Mutating an antibody Fv against NifW

The target was the nitrogen fixation protein NifW from Alteromonadales.

Target sequence: MSGLTIEQQLAEMKSVEELMLFFDISCESDFIKQHGSALIKRFSGNILIKKPIDWFDYRRCLKNAYCRIQRSLLPAGQRSACRGCTSCERR

Starting Fv, numbered sequentially along each chain: VH: EVKLVESGGGLVQPGGSLRLSCATSGFTFSDYSMAWVRQPPGKALEWLAFILSKEFGYTTDYSASVKGRFTISRDNSQSILYLQMNTLRAEDSATYYCARLADDDNYLAYWGQGTLVTVSA VL: QVLMTQTPLSLPVSLGDQASISCRSSQSEKKRSIFKGIEWYLQKPGQSPKLLIYKFSNRASGVPDRFSGSGSGTDFTLKISRVEAEDLGVYYCFQTILNKFTFGGGTKLEIK

Backbone model:
């Protein structure tokens, strides 16, 4: 860590690409273009719920937000039955 | 159309309690985060509290000025937002507004008309 | 604690004038963060606040294009290109950083 808290480093983030790179989460640029704002809102909400304390906790909040949005892009029937949506957690 | 209507304001003595209500309509209440904001007479707006939507488990947060004394809550079956105010002080005298947060962001997109609370001996 | 300082406190204008209202955040940064938002609200006399500008420069639905928001870092500006009578009232800036919310002190736009 750079000597800044995770919260301080988040306050300096200038792009969703930078955020995803910081937490080592692969993400397509088209996803960020189309869903970046929703991702940031959901990530911010997850922080309030989970109260993360370290890089891994924050990463989990972000990855869960990312996977949640990906699942919402599937048809509703596939969402309820889709095991592939949980594979995001293996990264 | 989105509609927010506050009620429950009035005159109360210091140390007293009051519960404000915000009746909502025109949207699916549980899908949206909500907030309370107050404005003392002739003074600036002050954010007090928010309560998140269903997808975030209705998590709450408070400004330091009211934490421990005020409680935000929601009745999702009746589409009503509440603010329970305890241990009231003269500086709590204000018009109290409820507000709905935006769909995809943390700003206050819709506001009610306000309800006046006066804390006076 | 983040403070939002608005200037001026009162801005007397003639109708048709350009008006400029400033808001300064005490929390320093050089560029816009993806977790930061700046909004502008107008509160007309006897009314509740209404959203004018969200996320620095986006006009809310129904807001005339004579309103524009700009700025970066710690300094943000609301500009009204031609003031009309319906624009009179108190303007508030609002800052969000992650989940922390702060209003500015307000600027009263009034007729000379």
């Amino acid at each position: 860590m750079s000597g800044l808290t995770i919260e301080q480093q988040l306050a300096e983030m200038k792009s969703v690409e930078e955020l995803m790179l910081f937490f080592d989460i692969s993400c397509e640029s088209d996803f960020i273009k189309q869903h970046g704002s929703a991702l940031i809102k959901r990530f911010s909400g997850n922080i309030l719920i989970k109260k993360p304390i370290d890089w891994f906790d924050y990463r989990r909040c972000l990855k869960n937000a990312y996977c949640r949005i990906q699942r919402s892009l599937l048809p509703a029937g596939q969402r309820s039955a889709c095991r592939g949506c949980t594979s995001c957690e293996r990264r | 159309e989105v509609k927010l209507v506050e009620s429950g304001g009035g005159l109360v003595q210091p140390g007293g309690s009051l519960r404000l209500s915000c009746a909502t309509s025109g949207f699916t209440f549980s899908d949206y985060s909500m907030a309370w904001v107050r404005q003392p007479p002739g003074k600036a707006l002050e954010w007090l509290a928010f309560i998140l939507s269903k997808e975030f488990g209705y998590t709450t947060d408070y400004s330091a000025s009211v934490k421990g004394r005020f409680t935000i809550s929601r009745d999702n079956s009746q589409s009503i937002l509440y603010l329970q105010m305890n241990t009231l002080r003269a500086e709590d005298s204000a018009t109290y507004y409820c507000a709905r947060l935006a769909d995809d962001d943390n700003y206050l997109a819709y506001w009610g008309q306000g309800t006046l609370v006066t804390v006076s001996a | 604690q983040v403070l939002m300082t608005q200037t001026p406190l009162s801005l007397p204008v003639s109708l048709g004038d350009q008006a400029s209202i400033s808001c300064r955040s005490s929390q320093s940064e050089k560029k816009r963060s993806i977790f930061k938002g700046i909004e502008w609200y107008l509160q007309k006399p006897g009314q509740s606040p209404k959203l004018l500008i969200y996320k620095f420069s986006n006009r809310a639905s129904g807001v005339p294009d004579r309103f524009s928001g700009s700025g970066s870092g710690t300094d943000f500006t609301l500009k009204i290109s031609r003031v009309e009578a319906e624009d009179l009232g108190v303007y508030y800036c609002f800052q969000t950083i992650l989940n922390k919310f702060t209003f500015g002190g307000g600027t009263k736009l009034e007729i000379k």

All structures and binding outcomes here are predictions, with no affinity measurements behind them.

1. The first trial combined heavy-chain F56E and D103E with light-chain E29K and S33W. F56 had packed on target R42, G45 and I49, D103 and S33 had made hydrogen bonds, and E29 had grazed the target. Carrying these mutations, the binder was predicted to be severely impaired relative to the template, the best design so far. No reliable pose emerged to show why.

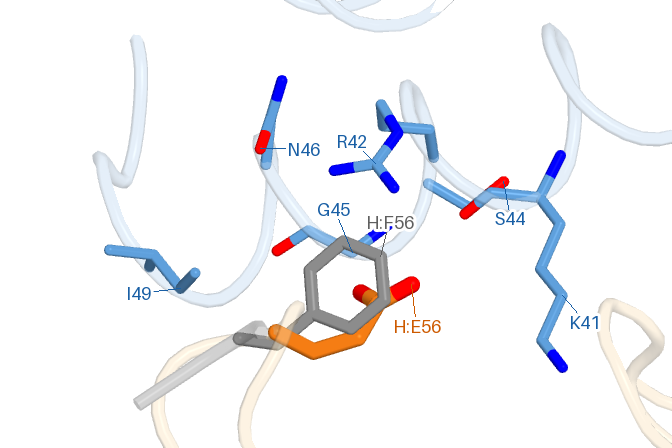
Heavy-chain F56E laid onto the earlier pose near target R42, G45 and I49, with the old side chain gray, the new one orange and the target blue. Throughout, dashed lines are the polar contacts of just the one model drawn; only those that persist from model to model count as bonds in the text.

2. Light-chain I97Y and N99F replaced an isoleucine without steady contacts and an asparagine that hydrogen-bonded to the target S44 backbone and touched L48. Once they were made, the modelled grip tightened, and this became the template. Y97 packed and hydrogen-bonded at target A11, while F99 covered S44, G45 and L48. Small helix residues leave room for rings, which probably helped.

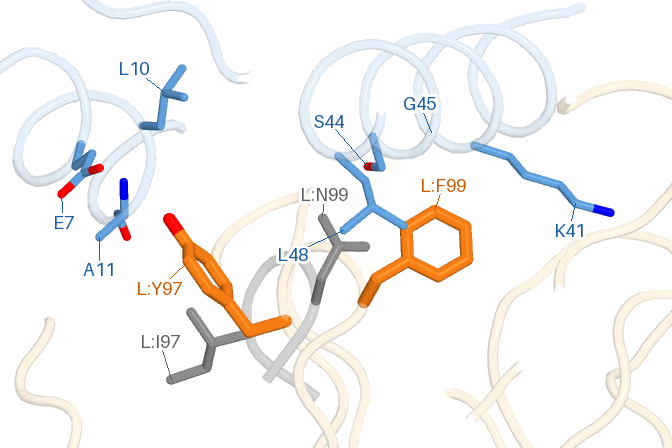
Light-chain I97Y and N99F with target A11, S44, G45 and L48.

3. Heavy-chain L101N and D103G changed a leucine with no stable contact and an aspartate whose backbone hydrogen-bonded to target K41. Predicted engagement persisted about unchanged, so the template stayed. Glycine kept the bond, which needs no side chain.

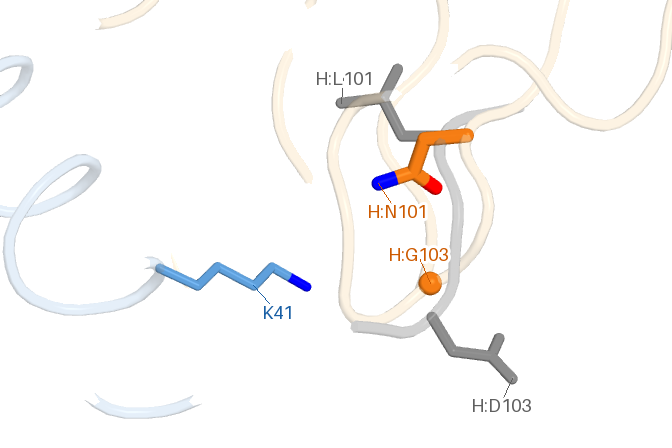
Heavy-chain L101N and D103G with target K41.

4. Heavy-chain E55W came with light-chain E29V and S33Y. E55 had formed a salt bridge with target R42, E29 had brushed A11 and E12, and S33 had sat against A11, bonding to the L10 backbone. Carrying these, the binder was greatly impaired in predicted binding. W55 only grazed target R68, and Y33 lay on E12 and K14. Losing the salt bridge and serine's hydrogen bond may both have hurt.

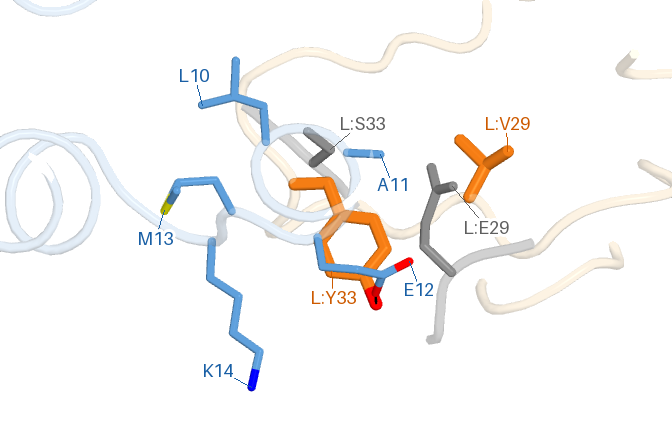
Light-chain S33Y and E29V with target L10 through K14.

5. Heavy-chain F56P was paired with light-chain I34T. F56 had covered target K41, R42, G45 and I49. I34 had bonded backbone to backbone with target M13 and packed on M13 through V16, L19 and I40. Once both were made, the computed grip was far looser, with no dependable pose. Proline may have distorted its loop, and threonine offers less hydrophobic surface.

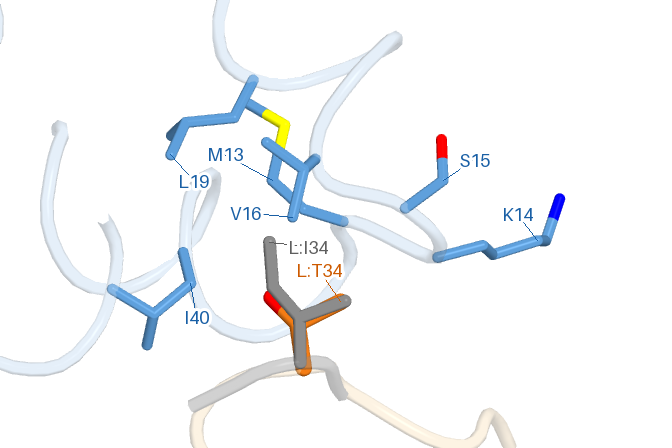
Light-chain I34T with target M13, V16, L19 and I40.

6. This trial made heavy-chain F56L and light-chain R32H, I34A and F35V. Besides the F56 and I34 contacts just described, R32 had skimmed target M13 and K14, and F35 had packed on L10, M13, L19, I40 and F43. Predicted engagement waned sharply, and the pose was uncertain. Shrinking three hydrophobic side chains plausibly removed too much packing.

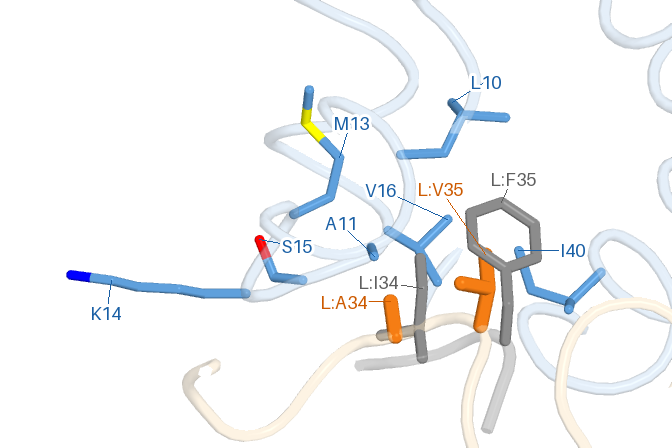
Light-chain I34A and F35V with target L10, M13, V16 and I40.

7. Heavy-chain D103Y joined light-chain E29R, L98F and F99A. D103 had bonded to target K41, E29 had been marginal, L98 had touched S44, and F99 had covered S44, G45 and L48. Carrying these, the binder fared far worse than the template in predicted binding. Y103 kept the backbone bond and F98 reached target L10 and I47, but A99 retained only L48. Uncovering G45 may have contributed.

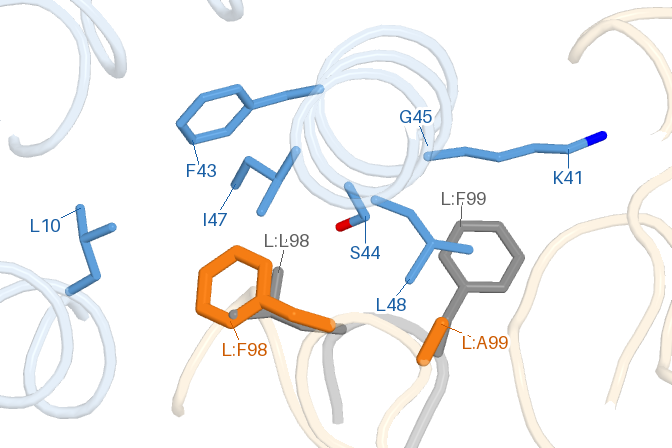
Light-chain L98F and F99A with target L10, S44, G45, I47 and L48.

8. Heavy-chain F56Q and A102P came with light-chain K30D and K36R. F56 had lain across target K41, R42, G45 and I49, while the others had made little or no contact. Once these were made, the predicted grip was tighter, giving a new template. Q56 hydrogen-bonded to the target K41 and R42 backbones, and the backbones of heavy-chain P102 and D105 bonded to K41. Added hydrogen bonds perhaps outweighed lost packing, though no mutation was tested alone.

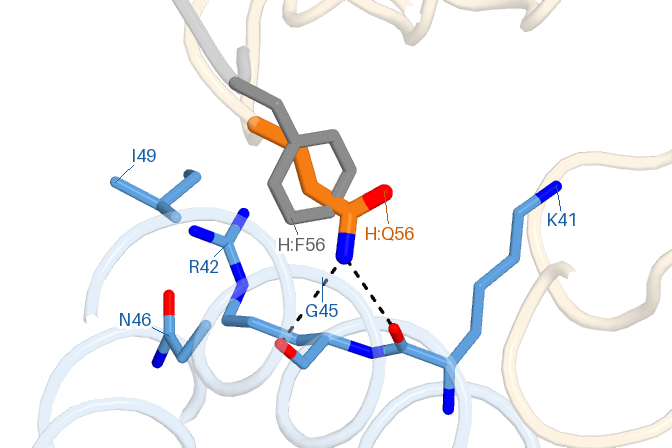
Heavy-chain F56Q with target K41, R42, G45 and I49.

9. Heavy-chain D103G returned, with light-chain E29I and G37S. D103 now only brushed target K41, E29 brushed A11, and G37 had no steady partner. Predicted engagement intensified, and all three were carried forward. G103 restored the backbone bond to K41, and light-chain D30 and R32 settled against target K14. I29 and S37 made no lasting contact, so any effect of theirs was presumably indirect.

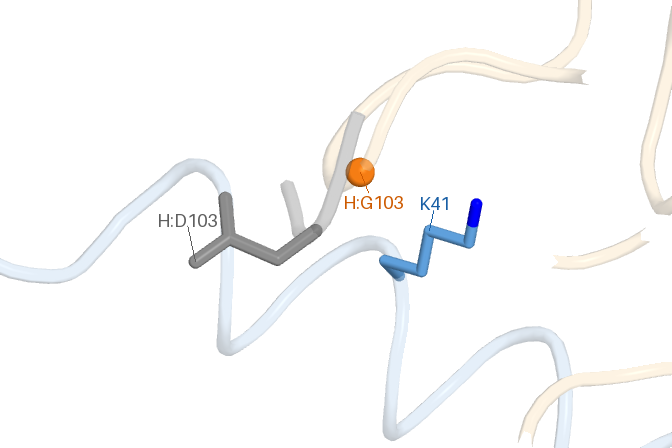
Heavy-chain D103G with target K41.

10. Light-chain I34L and F35H changed the two residues covering the hydrophobic patch around target M13, L19 and I40. Carrying them, the binder was heavily impaired in modelled binding and had no trustworthy pose. Leucine branches differently and histidine is more polar, so shape, polarity or both may have mattered.

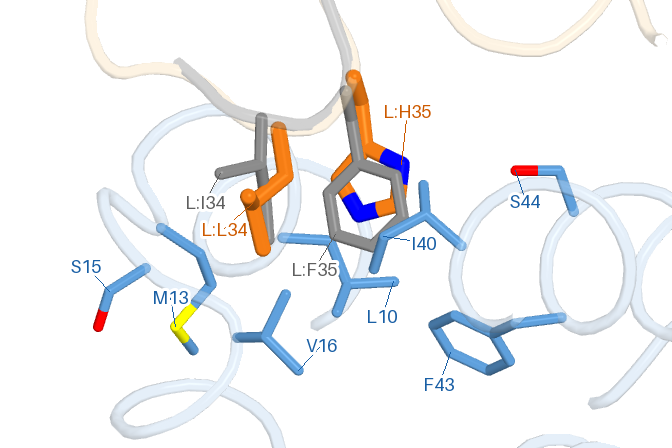
Light-chain I34L and F35H with target L10, M13, V16, I40 and F43.

11. Heavy-chain E55D and L101N altered the salt-bridge partner of target R42 and a leucine still without steady contact. Once they were made, the expected grip about matched that of the template, which was retained. D55 kept the bridge, suggesting that either acid could serve, and N101 found no stable partner.

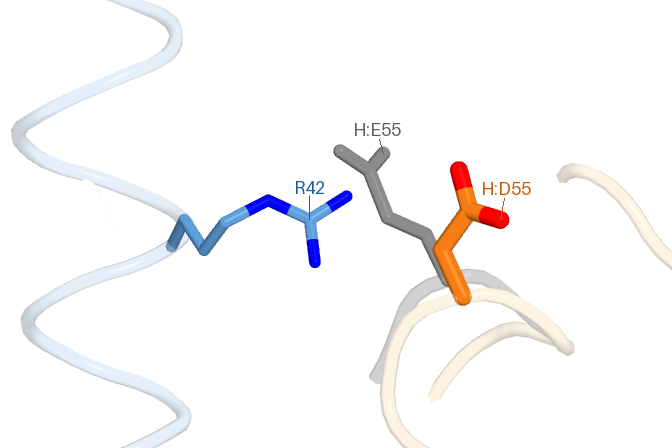
Heavy-chain E55D with target R42.

12. Heavy-chain S33Q and D105L accompanied light-chain Y97D and F99Y. S33 and D105 had grazed target K41, Y97 had packed on E7, L10 and A11 with two hydrogen bonds, and F99 had touched S44. Computed engagement fell steeply. Y99 still packed on S44, but D97 hardly reached A11. Replacing a ring with an acid near target E7 was a likely contributor.

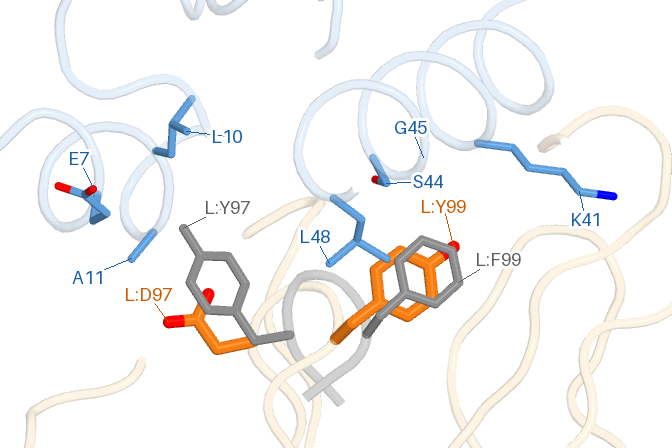
Light-chain Y97D and F99Y with target E7, L10, A11, S44 and L48.

13. Heavy-chain P102V came with light-chain D30V, I34V and R36G. P102 had bonded to target K41, D30 had touched K14, I34 had covered the hydrophobic patch, and R36 had rested on A11. Carrying these, the binder was much impaired in predicted binding. The backbone bonds survived, but V34 lost packing on target M13, V16 and L19, and V30 and G36 lost steady contact. Thinner packing probably explained the drop.

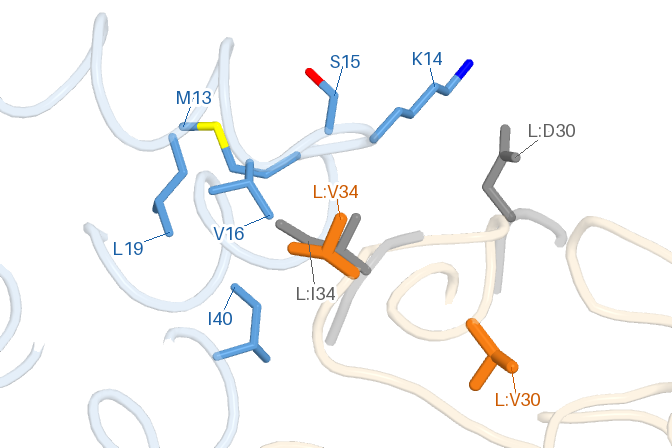
Light-chain I34V and D30V with target M13, K14, V16 and L19.

14. Heavy-chain E55D and L101N returned, with Y58D and A109D on the same chain. Only E55 had made steady contact, bridging to target R42. Once all four were made, the predicted grip tightened, and this became the template. D55 bridged both target R42 and R68, and N101 hydrogen-bonded to K41. Since that pair had been neutral in trial 11, D58, D109 or both seemed necessary. Neither made steady contact, but they may have shifted the loops or complemented the nearby positive charge.

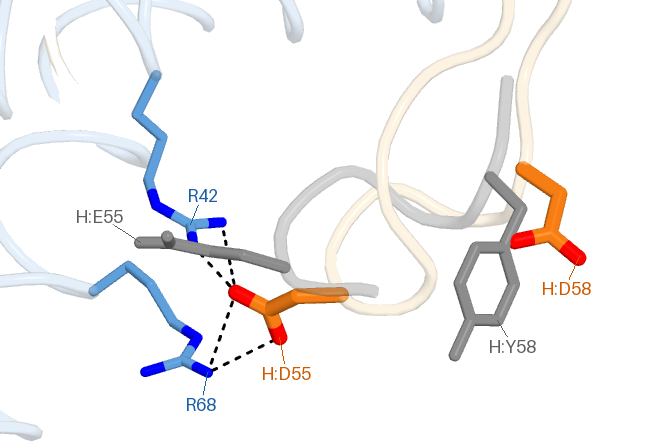
Heavy-chain E55D and Y58D with target R42 and R68.

15. Heavy-chain D105N was paired with light-chain F35Y. The D105 backbone had bonded to target K41, and F35 had packed on L10, M13, L19, I40 and F43. Modelled engagement waned drastically. N105 kept its bond, but Y35 lost target M13 and light-chain I34 lost V16. The hydroxyl may have fitted the hydrophobic patch poorly, and losing a negative charge near K41 may also have mattered.

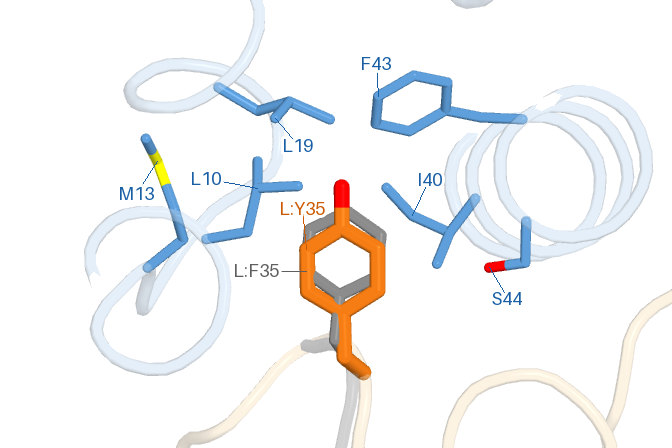
Light-chain F35Y with target L10, M13, L19, I40 and F43.

16. Heavy-chain Q56K and N101M came with light-chain R36K. Q56 had hydrogen-bonded to target R42 and N46 and packed on G45 and I49, N101 had bonded to K41, and R36 had touched A11. Carrying these, the binder was badly impaired in predicted binding. K36 gained a bond to the target A11 backbone, but K56 and M101 lost their predecessors' hydrogen bonds. K56 also lay against target K41 and R42, where repulsion was plausible.

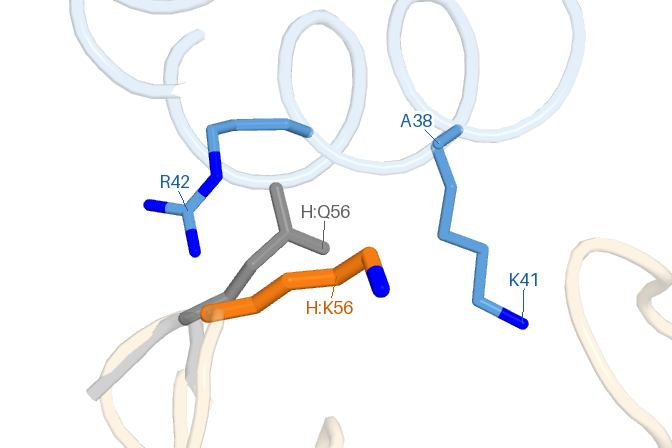
Heavy-chain Q56K with target A38, K41 and R42, the old binder laid onto the new pose.

17. Heavy-chain L52I joined light-chain R32N and I34T. L52 had packed on target G45, L48 and I49, R32 on K14 despite their like charges, and I34 on the hydrophobic patch. Once these were made, the computed grip was far looser. I52 kept only I49, and N32 scarcely met K14. T34 added hydrogen bonds to the target M13 and S15 backbones but lost V16 and L19, so the polar gains apparently did not repay the lost packing.

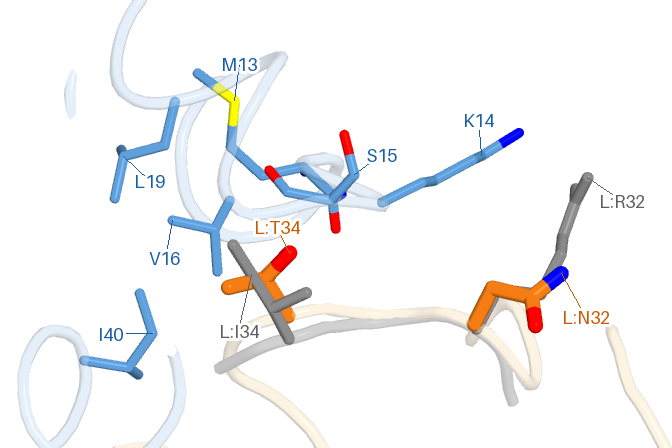
Light-chain I34T and R32N with target M13, K14, S15, V16 and L19.

The best design came from trial 14 and was predicted to bind far better than the start. It carried heavy-chain E55D, F56Q, Y58D, L101N, A102P, D103G and A109D, and light-chain E29I, K30D, K36R, G37S, I97Y and N99F.

Final sequence: VH: EVKLVESGGGLVQPGGSLRLSCATSGFTFSDYSMAWVRQPPGKALEWLAFILSKDQGDTTDYSASVKGRFTISRDNSQSILYLQMNTLRAEDSATYYCARNPGDDNYLDYWGQGTLVTVSA VL: QVLMTQTPLSLPVSLGDQASISCRSSQSIDKRSIFRSIEWYLQKPGQSPKLLIYKFSNRASGVPDRFSGSGSGTDFTLKISRVEAEDLGVYYCFQTYLFKFTFGGGTKLEIK

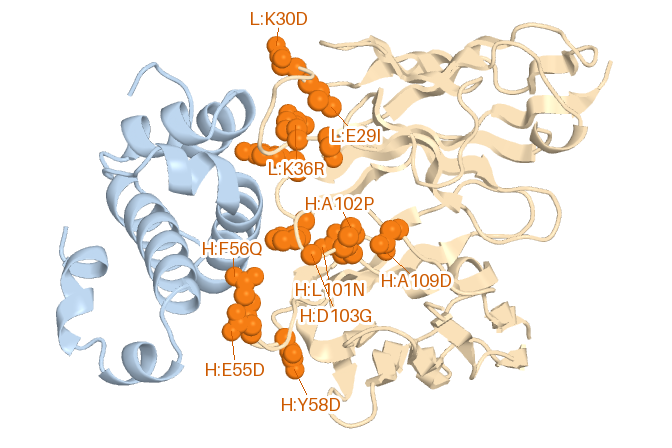
The final complex, with the target pale blue, the binder pale orange and mutated side chains as orange spheres.

The predictions favored light-chain I34 and F35 on the hydrophobic patch formed by target L10, M13, V16, L19, I40 and F43. Every variant altering either did far worse, though always with more than one mutation. They also favored aromatic rings at light-chain 97 and 99, over target A11 and S44/G45, and heavy-chain L52 against G45, L48 and I49.

Around basic target K41, R42 and R68, the predictions favored acids and hydrogen bonds: an acid at heavy-chain 55, glutamine at 56, and a heavy-chain 101 to 105 loop presenting its backbone to K41. They argued against shrinking or adding polarity to light-chain 34 and 35, removing the rings at 97 and 99, or placing positive charge at heavy-chain 56.